# Fitting a nanobody to pyroglutamyl-peptidase I

How does a binder grip a surface built largely from loops? This site on pyroglutamyl-peptidase I from Breoghania mixes aromatic and aliphatic side chains with exposed backbone and a few charges, so a nanobody must reconcile greasy packing with hydrogen bonding. Nothing here has been assayed: the structures and all effects on binding are a model's predictions.

Target: MGTQPKTLLVTGFGAFPGVPANPTEALIANLAAGDPLAGAGIEMRCHLLPVTWAMLEAELPALYGAHRPDAVVHFGVAARRAMVCIESRARNAASGLDAAGCCRPGHSLLAPGGPLARSSTLPTGRLVSAVEACGVRARVSRDAGAYLCNATLWTSLAQGIPSVFMHMPLPGAGDPADTRPDAEGQARAARAVLATVSAHLNR

Starting nanobody: QVQLQESGGGLVQAGGSLRLSCAASGSLFGIIAMGWYRQAPGKQRELVAVISSVGTFYADSVKGRFTISRDNAKNTVYLQMDSLRPEDTAVYYCNALPVDLSQPMYWGQGTQVTVSS

Modelled complex:
Amino acid sequence: MGTQPKTLLVTGFGAFPGVPANPTEALIANLAAGDPLAGAGIEMRCHLLPVTWAMLEAELPALYGAHRPDAVVHFGVAARRAMVCIESRARNAASGLDAAGCCRPGHSLLAPGGPLARSSTLPTGRLVSAVEACGVRARVSRDAGAYLCNATLWTSLAQGIPSVFMHMPLPGAGDPADTRPDAEGQARAARAVLATVSAHLNR
Amino acid sequence: QVQLQESGGGLVQAGGSLRLSCAASGSLFGIIAMGWYRQAPGKQRELVAVISSVGTFYADSVKGRFTISRDNAKNTVYLQMDSLRPEDTAVYYCNALPVDLSQPMYWGQGTQVTVSS
Repeated sequence: MGTQPKTLLVTGFGAFPGVPANPTEALIANLAAGDPLAGAGIEMRCHLLPVTWAMLEAELPALYGAHRPDAVVHFGVAARRAMVCIESRARNAASGLDAAGCCRPGHSLLAPGGPLARSSTLPTGRLVSAVEACGVRARVSRDAGAYLCNATLWTSLAQGIPSVFMHMPLPGAGDPADTRPDAEGQARAARAVLATVSAHLNR
Repeated sequence: QVQLQESGGGLVQAGGSLRLSCAASGSLFGIIAMGWYRQAPGKQRELVAVISSVGTFYADSVKGRFTISRDNAKNTVYLQMDSLRPEDTAVYYCNALPVDLSQPMYWGQGTQVTVSS
């Protein structure tokens, strides 16, 4: 009787009509094309999420049903951060209008009556160490904001699925004063995180 | 931080035209698109048009009648509104879309457009 393979759901955010591709879209395409988990016995499922509040009740739950993932890694951009942030926590908070011009009707909370926060059960300290081992600066963060990045992590954690959100800075341009990873460095960091989550799932 | 200020709204008869302007100030770092939304009384805000470095997008209800454009030297986005109809009556909002989804979009205060029959 062989070991049943586990599934890792990997997401980024997709484009909105008339809007340039989100950097996580290119990253997800790169990961899908060169599957970093091909020898690990983990099935990776890569998807792009629409930039809407409705996604939390439609596309994202459909992915849970279709793939029944054992873990989730979400990717997003944090344009004002200088390093990779491994988000260890999502807040029960929702603010702002989405790309369709919608807010969450009547709510400033993702789950009225629910807990104030949900924490990742993945080894976020090890994820930071893995990113730093590939030459990219990283830290654990407890504040993913109060918008779609935070809400996406919240929703996966609310399913009881081990989940983390990886915030990526904008790619660096190679200026010596600019310590942000370039696109290749970001891909290395993402692969290191996925490999570390995969190893965690196989223990 | 981006600040957005709309202008150009007003009263116009059906079949007429208006040109809305949205001046952006502050840092546009990480802004990948700008657009126009509208909100009629008792309705949800809806997308009207978007402009970015890769092109434009229009809601079906305004396609062929409205044109979004921008002047990069002035950091200003325009909405040329032709063949106006009473159902175009709304508050029109400018917005700016950040690539960073830890923070919401930026919105202007809105400008009223009223189309009389």

Numbering runs sequentially along each chain, without an antibody scheme. Substitutions are always in the binder, and each design is compared with its parent, the best design so far.

## Design 1

In CDR2, S52 hydrogen-bonds to the backbone of target G18 and rests against target P20. What does S to T at position 52 do?

Prediction: Binding is reduced, and the starting design remains the parent. No reliable pose emerges. Threonine keeps the hydroxyl, but its extra methyl may crowd the target loop.

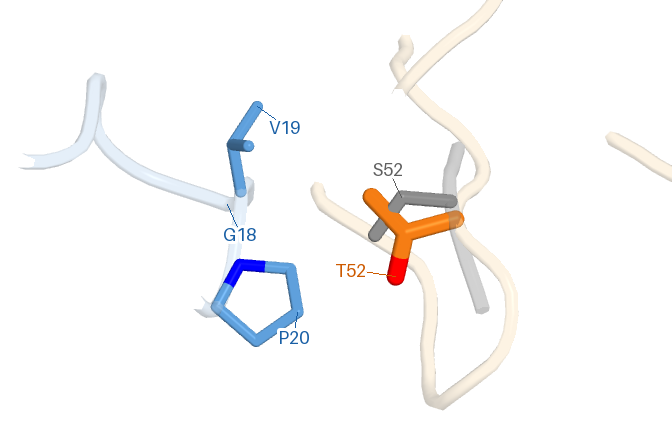
S to T at position 52 near target G18, V19 and P20, with the old side chain gray, the new one orange and target residues blue. Dashes in these pictures mark polar contacts in a single prediction; a bond that most other predictions lack is treated as absent in the text.

## Design 2

L101 in CDR3 contacts target F13, V51 and Y147, and forms backbone hydrogen bonds with target L148 and C149. What if S to G at position 52 joins L to R at position 101?

Prediction: Affinity is lower, so the parent stays. The model cannot place this binder with confidence. Burying a charge among hydrophobic residues is probably costly, though losing serine may also matter.

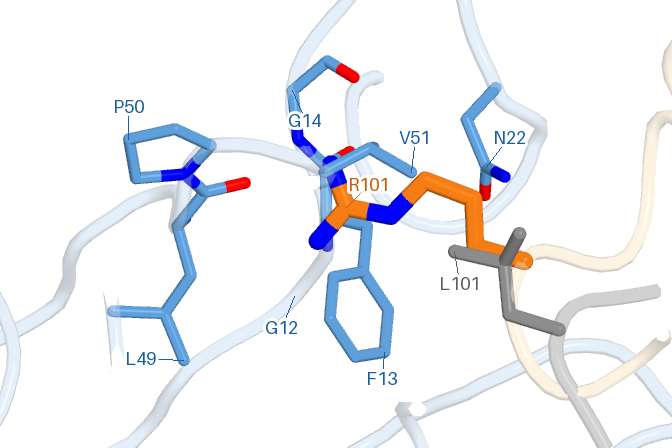
L to R at position 101, laid onto the parent's pose near target F13, N22 and V51.

## Design 3

In CDR2, V50 only grazes target P17, G18 and V19, while V54 lies against target V19 and P20. How do V to L at position 50 and V to E at position 54 fare?

Prediction: Binding is improved, making this the new parent. L50 reaches target F16, and E54 keeps the P20 contact. Added packing or a more polar edge could explain it, but the two effects cannot be separated.

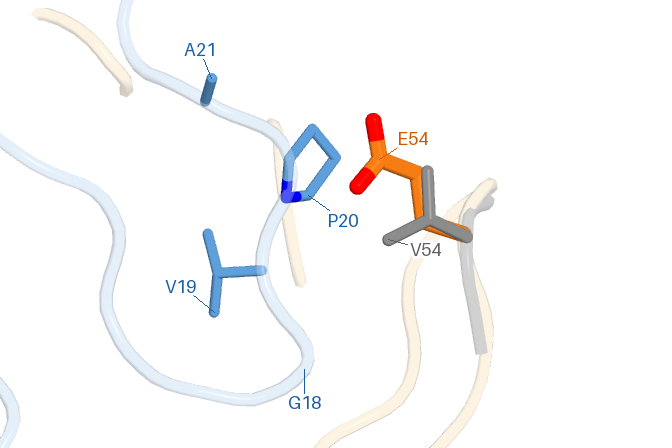
V to E at position 54 beside target G18, V19, P20 and A21.

## Design 4

The ring of CDR3 residue P104 sits against target G96 and Y147. What follows from P to A at position 104?

Prediction: Affinity is lower, and design 3 stays the parent. Alanine touches the same partners, although binder V99 loses target N22. Proline may matter because it restricts the backbone and holds CDR3 in shape.

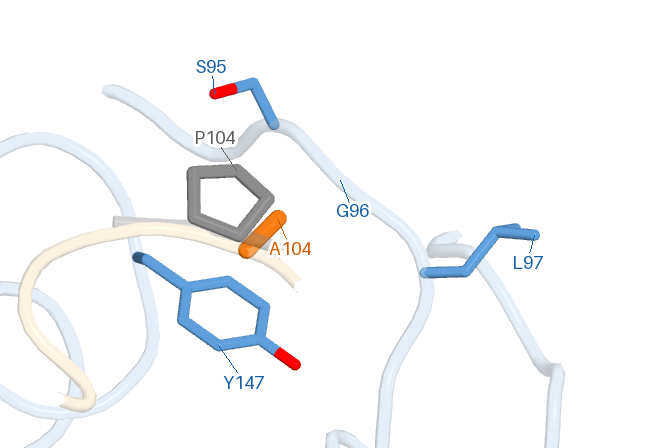
P to A at position 104 with target S95, G96, L97 and Y147.

## Design 5

F57 in CDR2 leans on target P17, and S102 in CDR3 skims target A144 through Y147, C149 and H167. What about F to V at position 57 with S to V at position 102?

Prediction: Binding is essentially unchanged, and neither substitution is kept. V57 meets target G18, and V102 meets target A78 and H167. Binder Y37 and S52 lose hydrogen bonds, perhaps cancelling the new packing.

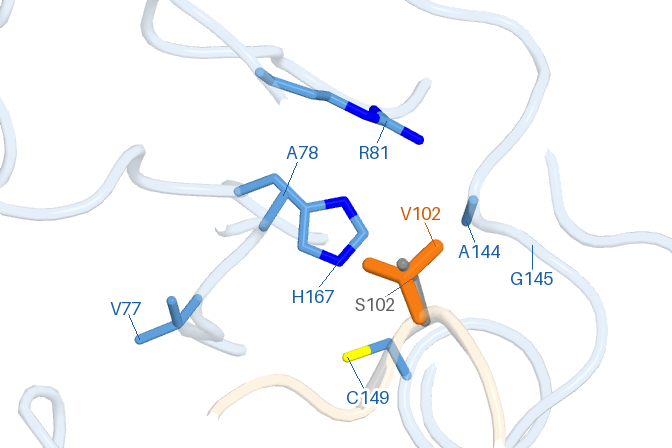
S to V at position 102 among target residues including A78, C149 and H167.

## Design 6

Binder E54 touches target P20, and binder L97 in CDR3 touches target V19. What happens with E to H at position 54 and L to P at position 97?

Prediction: The pair reduces binding and is set aside. H54 keeps P20 and P97 adds target F16, but binder V99 loses target N22 and V77. Proline may distort the base of CDR3, though histidine could share the cost.

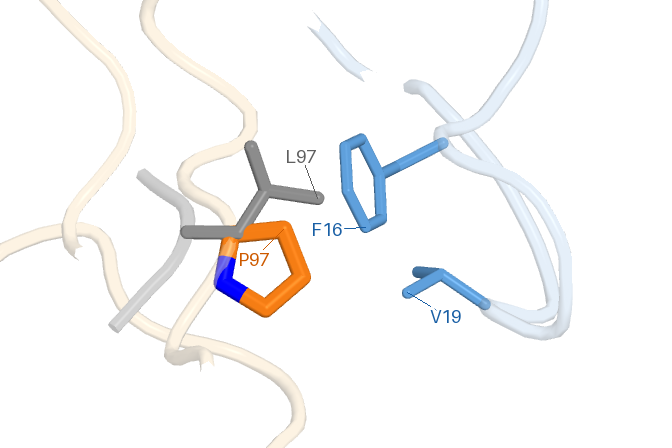
L to P at position 97 beside target F16 and V19.

## Design 7

V99 in CDR3 contacts target N22, P23 and V77, and its backbone hydrogen-bonds to N22. What does V to L at position 99 bring?

Prediction: Affinity is lower, leaving design 3 as the parent. Leucine adds target L170, but the N22 hydrogen bond goes, as does the one from binder S52 to target G18. In this parent, the longer side chain may nudge its neighbours out of place.

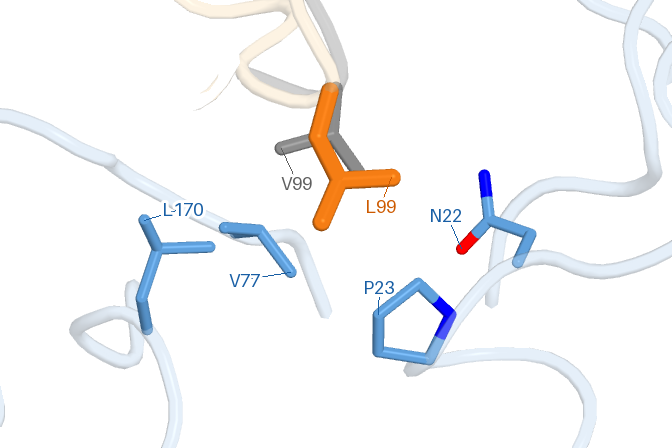
V to L at position 99 among target N22, P23, V77 and L170.

## Design 8

Binder L97 touches target V19, while D100 in CDR3 lies along target V77, A78 and A79 and hydrogen-bonds to the A79 backbone. What comes of L to V at position 97 with D to M at position 100?

Prediction: Binding is greatly reduced, and the parent stands. The pose is too uncertain to read. Methionine cannot reproduce aspartate's hydrogen bond, a plausible cause, though not an isolated one.

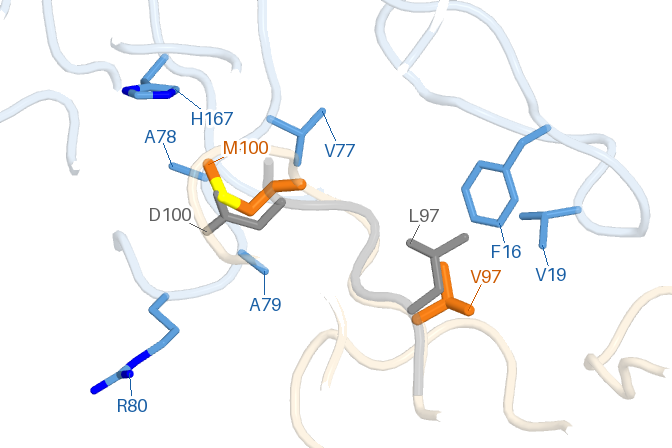
D to M at position 100 and L to V at position 97, with target F16, V19, V77 through R80 and H167.

## Design 9

G30 in CDR1 just brushes target L170, and binder D100 holds the target A79 backbone. How about G to P at position 30 with D to T at position 100?

Prediction: Affinity is far lower, with no trustworthy pose and no change of parent. Both replacements of D100 remove a carboxylate, which suggests that group matters, although proline could also disturb CDR1.

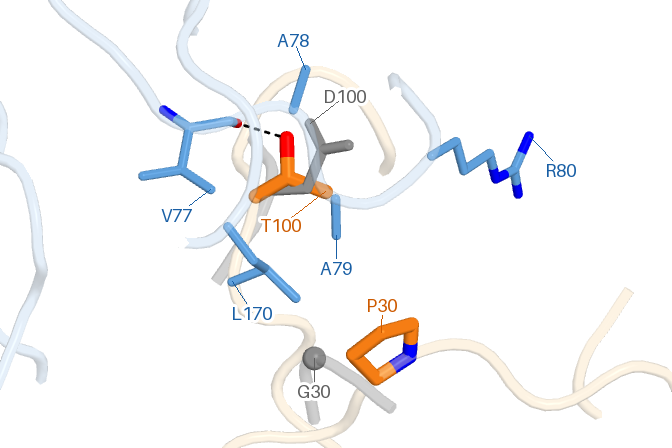
D to T at position 100 and G to P at position 30, with target V77 through R80 and L170.

## Design 10

Binder L101 nestles among target F13, V51 and Y147, and binder P104 meets target G96 and Y147. Where do L to W at position 101 and P to D at position 104 lead?

Prediction: Binding is sharply reduced, so design 3 carries on. The model finds no convincing arrangement. Tryptophan may be too large for leucine's pocket, and aspartate gives up proline's rigidity; either could be responsible.

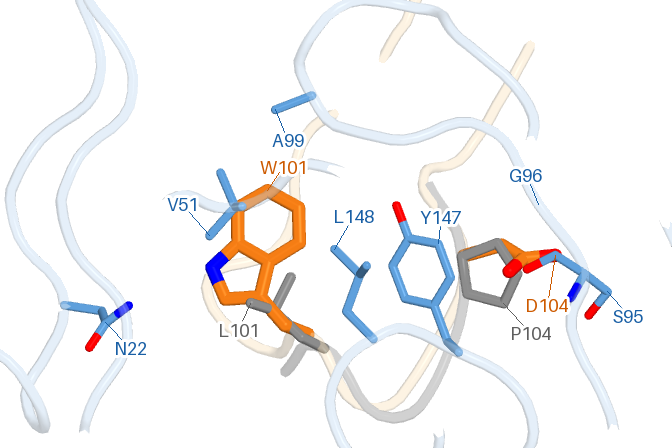
L to W at position 101 and P to D at position 104, with target residues including V51, G96, Y147 and L148.

## Design 11

Binder L50 contacts target F16, and binder L97 contacts target V19. What results from L to V at position 50, restoring the starting residue, with L to N at position 97?

Prediction: Affinity is higher, and this becomes the parent. V50 settles on target G18, while binder N97, V99 and L101 all meet target F16, and L101 adds target L148. S52 loses its hydrogen bond. Together, the smaller side chains may let CDR3 close around F16.

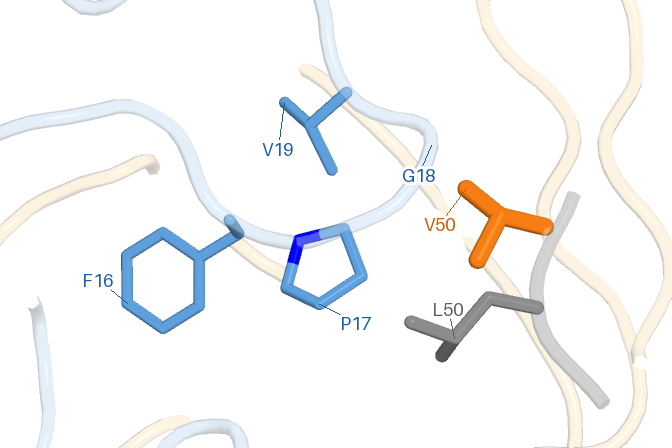
L to V at position 50 beside target F16, P17, G18 and V19.

## Design 12

Binder F57 now rests on target G18, and P104 still touches target G96 and Y147. What is the effect of F to I at position 57 with P to E at position 104?

Prediction: Binding is much reduced, and design 11 remains the parent. I57 scarcely reaches G18, and E104 loses Y147. Since a design with valine at 57 was tolerated, removing proline is the likelier cause.

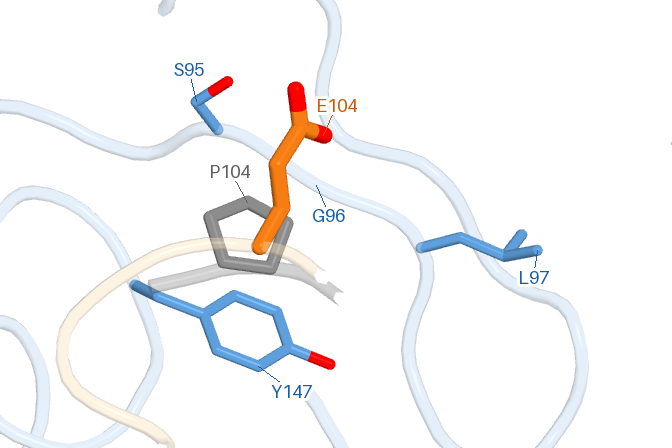
P to E at position 104 with target S95, G96, L97 and Y147.

## Design 13

In this parent, binder V99 contacts target F16 and N22. What does V to L at position 99 do here?

Prediction: Binding is improved, and this design takes over as parent. Leucine trades those partners for target P23. The substitution that lowered predicted affinity in design 7 now raises it, presumably because the changes at 50 and 97 reposition the loop. This valine also has no N22 hydrogen bond to lose.

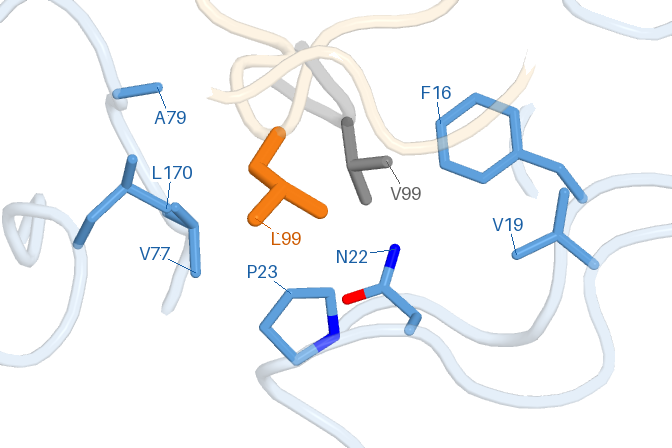
V to L at position 99 among target residues including F16, N22 and P23.

## Design 14

Binder S102 lightly touches target R80, A144 through Y147, C149 and H167, while binder Q103 lies against R80. What about S to R at position 102 with Q to A at position 103?

Prediction: Affinity is far lower, so design 13 stays the parent. R102 gains packing, a salt bridge to target D143 and a backbone hydrogen bond with target A146, but sits near positively charged target R81. A103 loses R80. Repulsion and that lost contact may outweigh the gains.

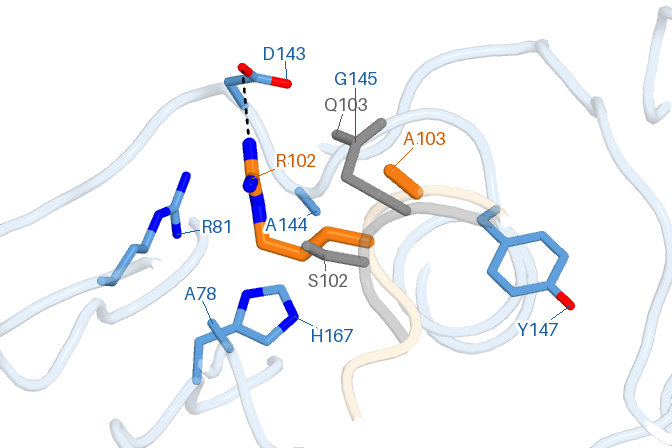
S to R at position 102 and Q to A at position 103, with target residues including R81, D143 and Y147.

## Design 15

Binder V50 touches target G18, and binder P104 touches target G96 and Y147. How do V to L at position 50 and P to A at position 104 fare together?

Prediction: Binding is reduced, and the parent is kept. L50 adds target V19 and A104 keeps both partners, but the binder framework loses contacts, including Y37's hydrogen bond to target A99. Design 4 suggests that removing proline accounts for at least part of the decline.

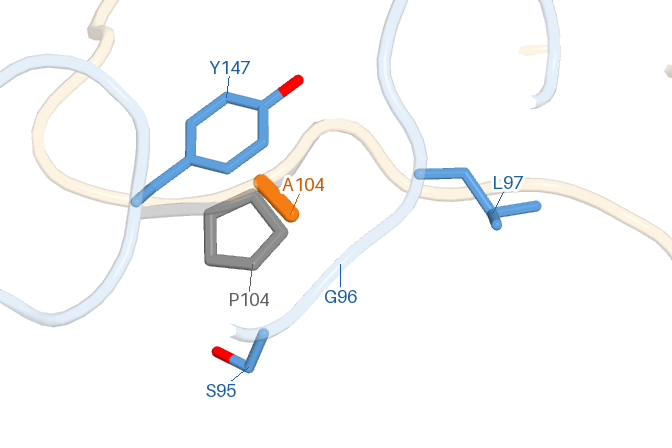
P to A at position 104 near target S95, G96, L97 and Y147.

## What does this target want?

Design 13 is the best overall, carrying V to E at position 54, L to N at position 97 and V to L at position 99. Its predicted affinity is far higher than the starting design's, and its interface is modelled with moderate confidence.

Final nanobody: QVQLQESGGGLVQAGGSLRLSCAASGSLFGIIAMGWYRQAPGKQRELVAVISSEGTFYADSVKGRFTISRDNAKNTVYLQMDSLRPEDTAVYYCNANPLDLSQPMYWGQGTQVTVSS

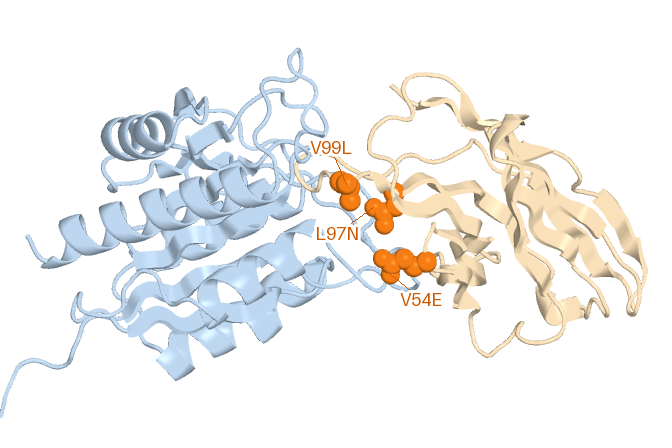
The final complex, with the target pale blue, the binder pale orange and side chains that differ from the start as orange spheres.

The predictions favor an interface carried by CDR3. Binder position 101 suits leucine, packed among target F13, F16, V51, Y147 and L148, with backbone hydrogen bonds to L148 and C149. Position 100 suits aspartate, which bonds to the target A79 backbone and forms a salt bridge with target R80, also contacted by binder Q103 and Y106. Position 104 suits proline, against target G96 and Y147.

Around this core, the predictions favor N97 against target F16 together with V50, and in that setting L99 against target P23. CDR2 keeps S52 and accommodates E54 beside target P20, while framework Y37, Q44, R45 and W107 hold the target loop from L97 to C102.

They argue against replacing P104 and against threonine at 52. With less certainty, since these substitutions came in pairs, they also disfavor removing the carboxylate at 100, placing charge or bulk at 101, and putting arginine at 102 near target R81.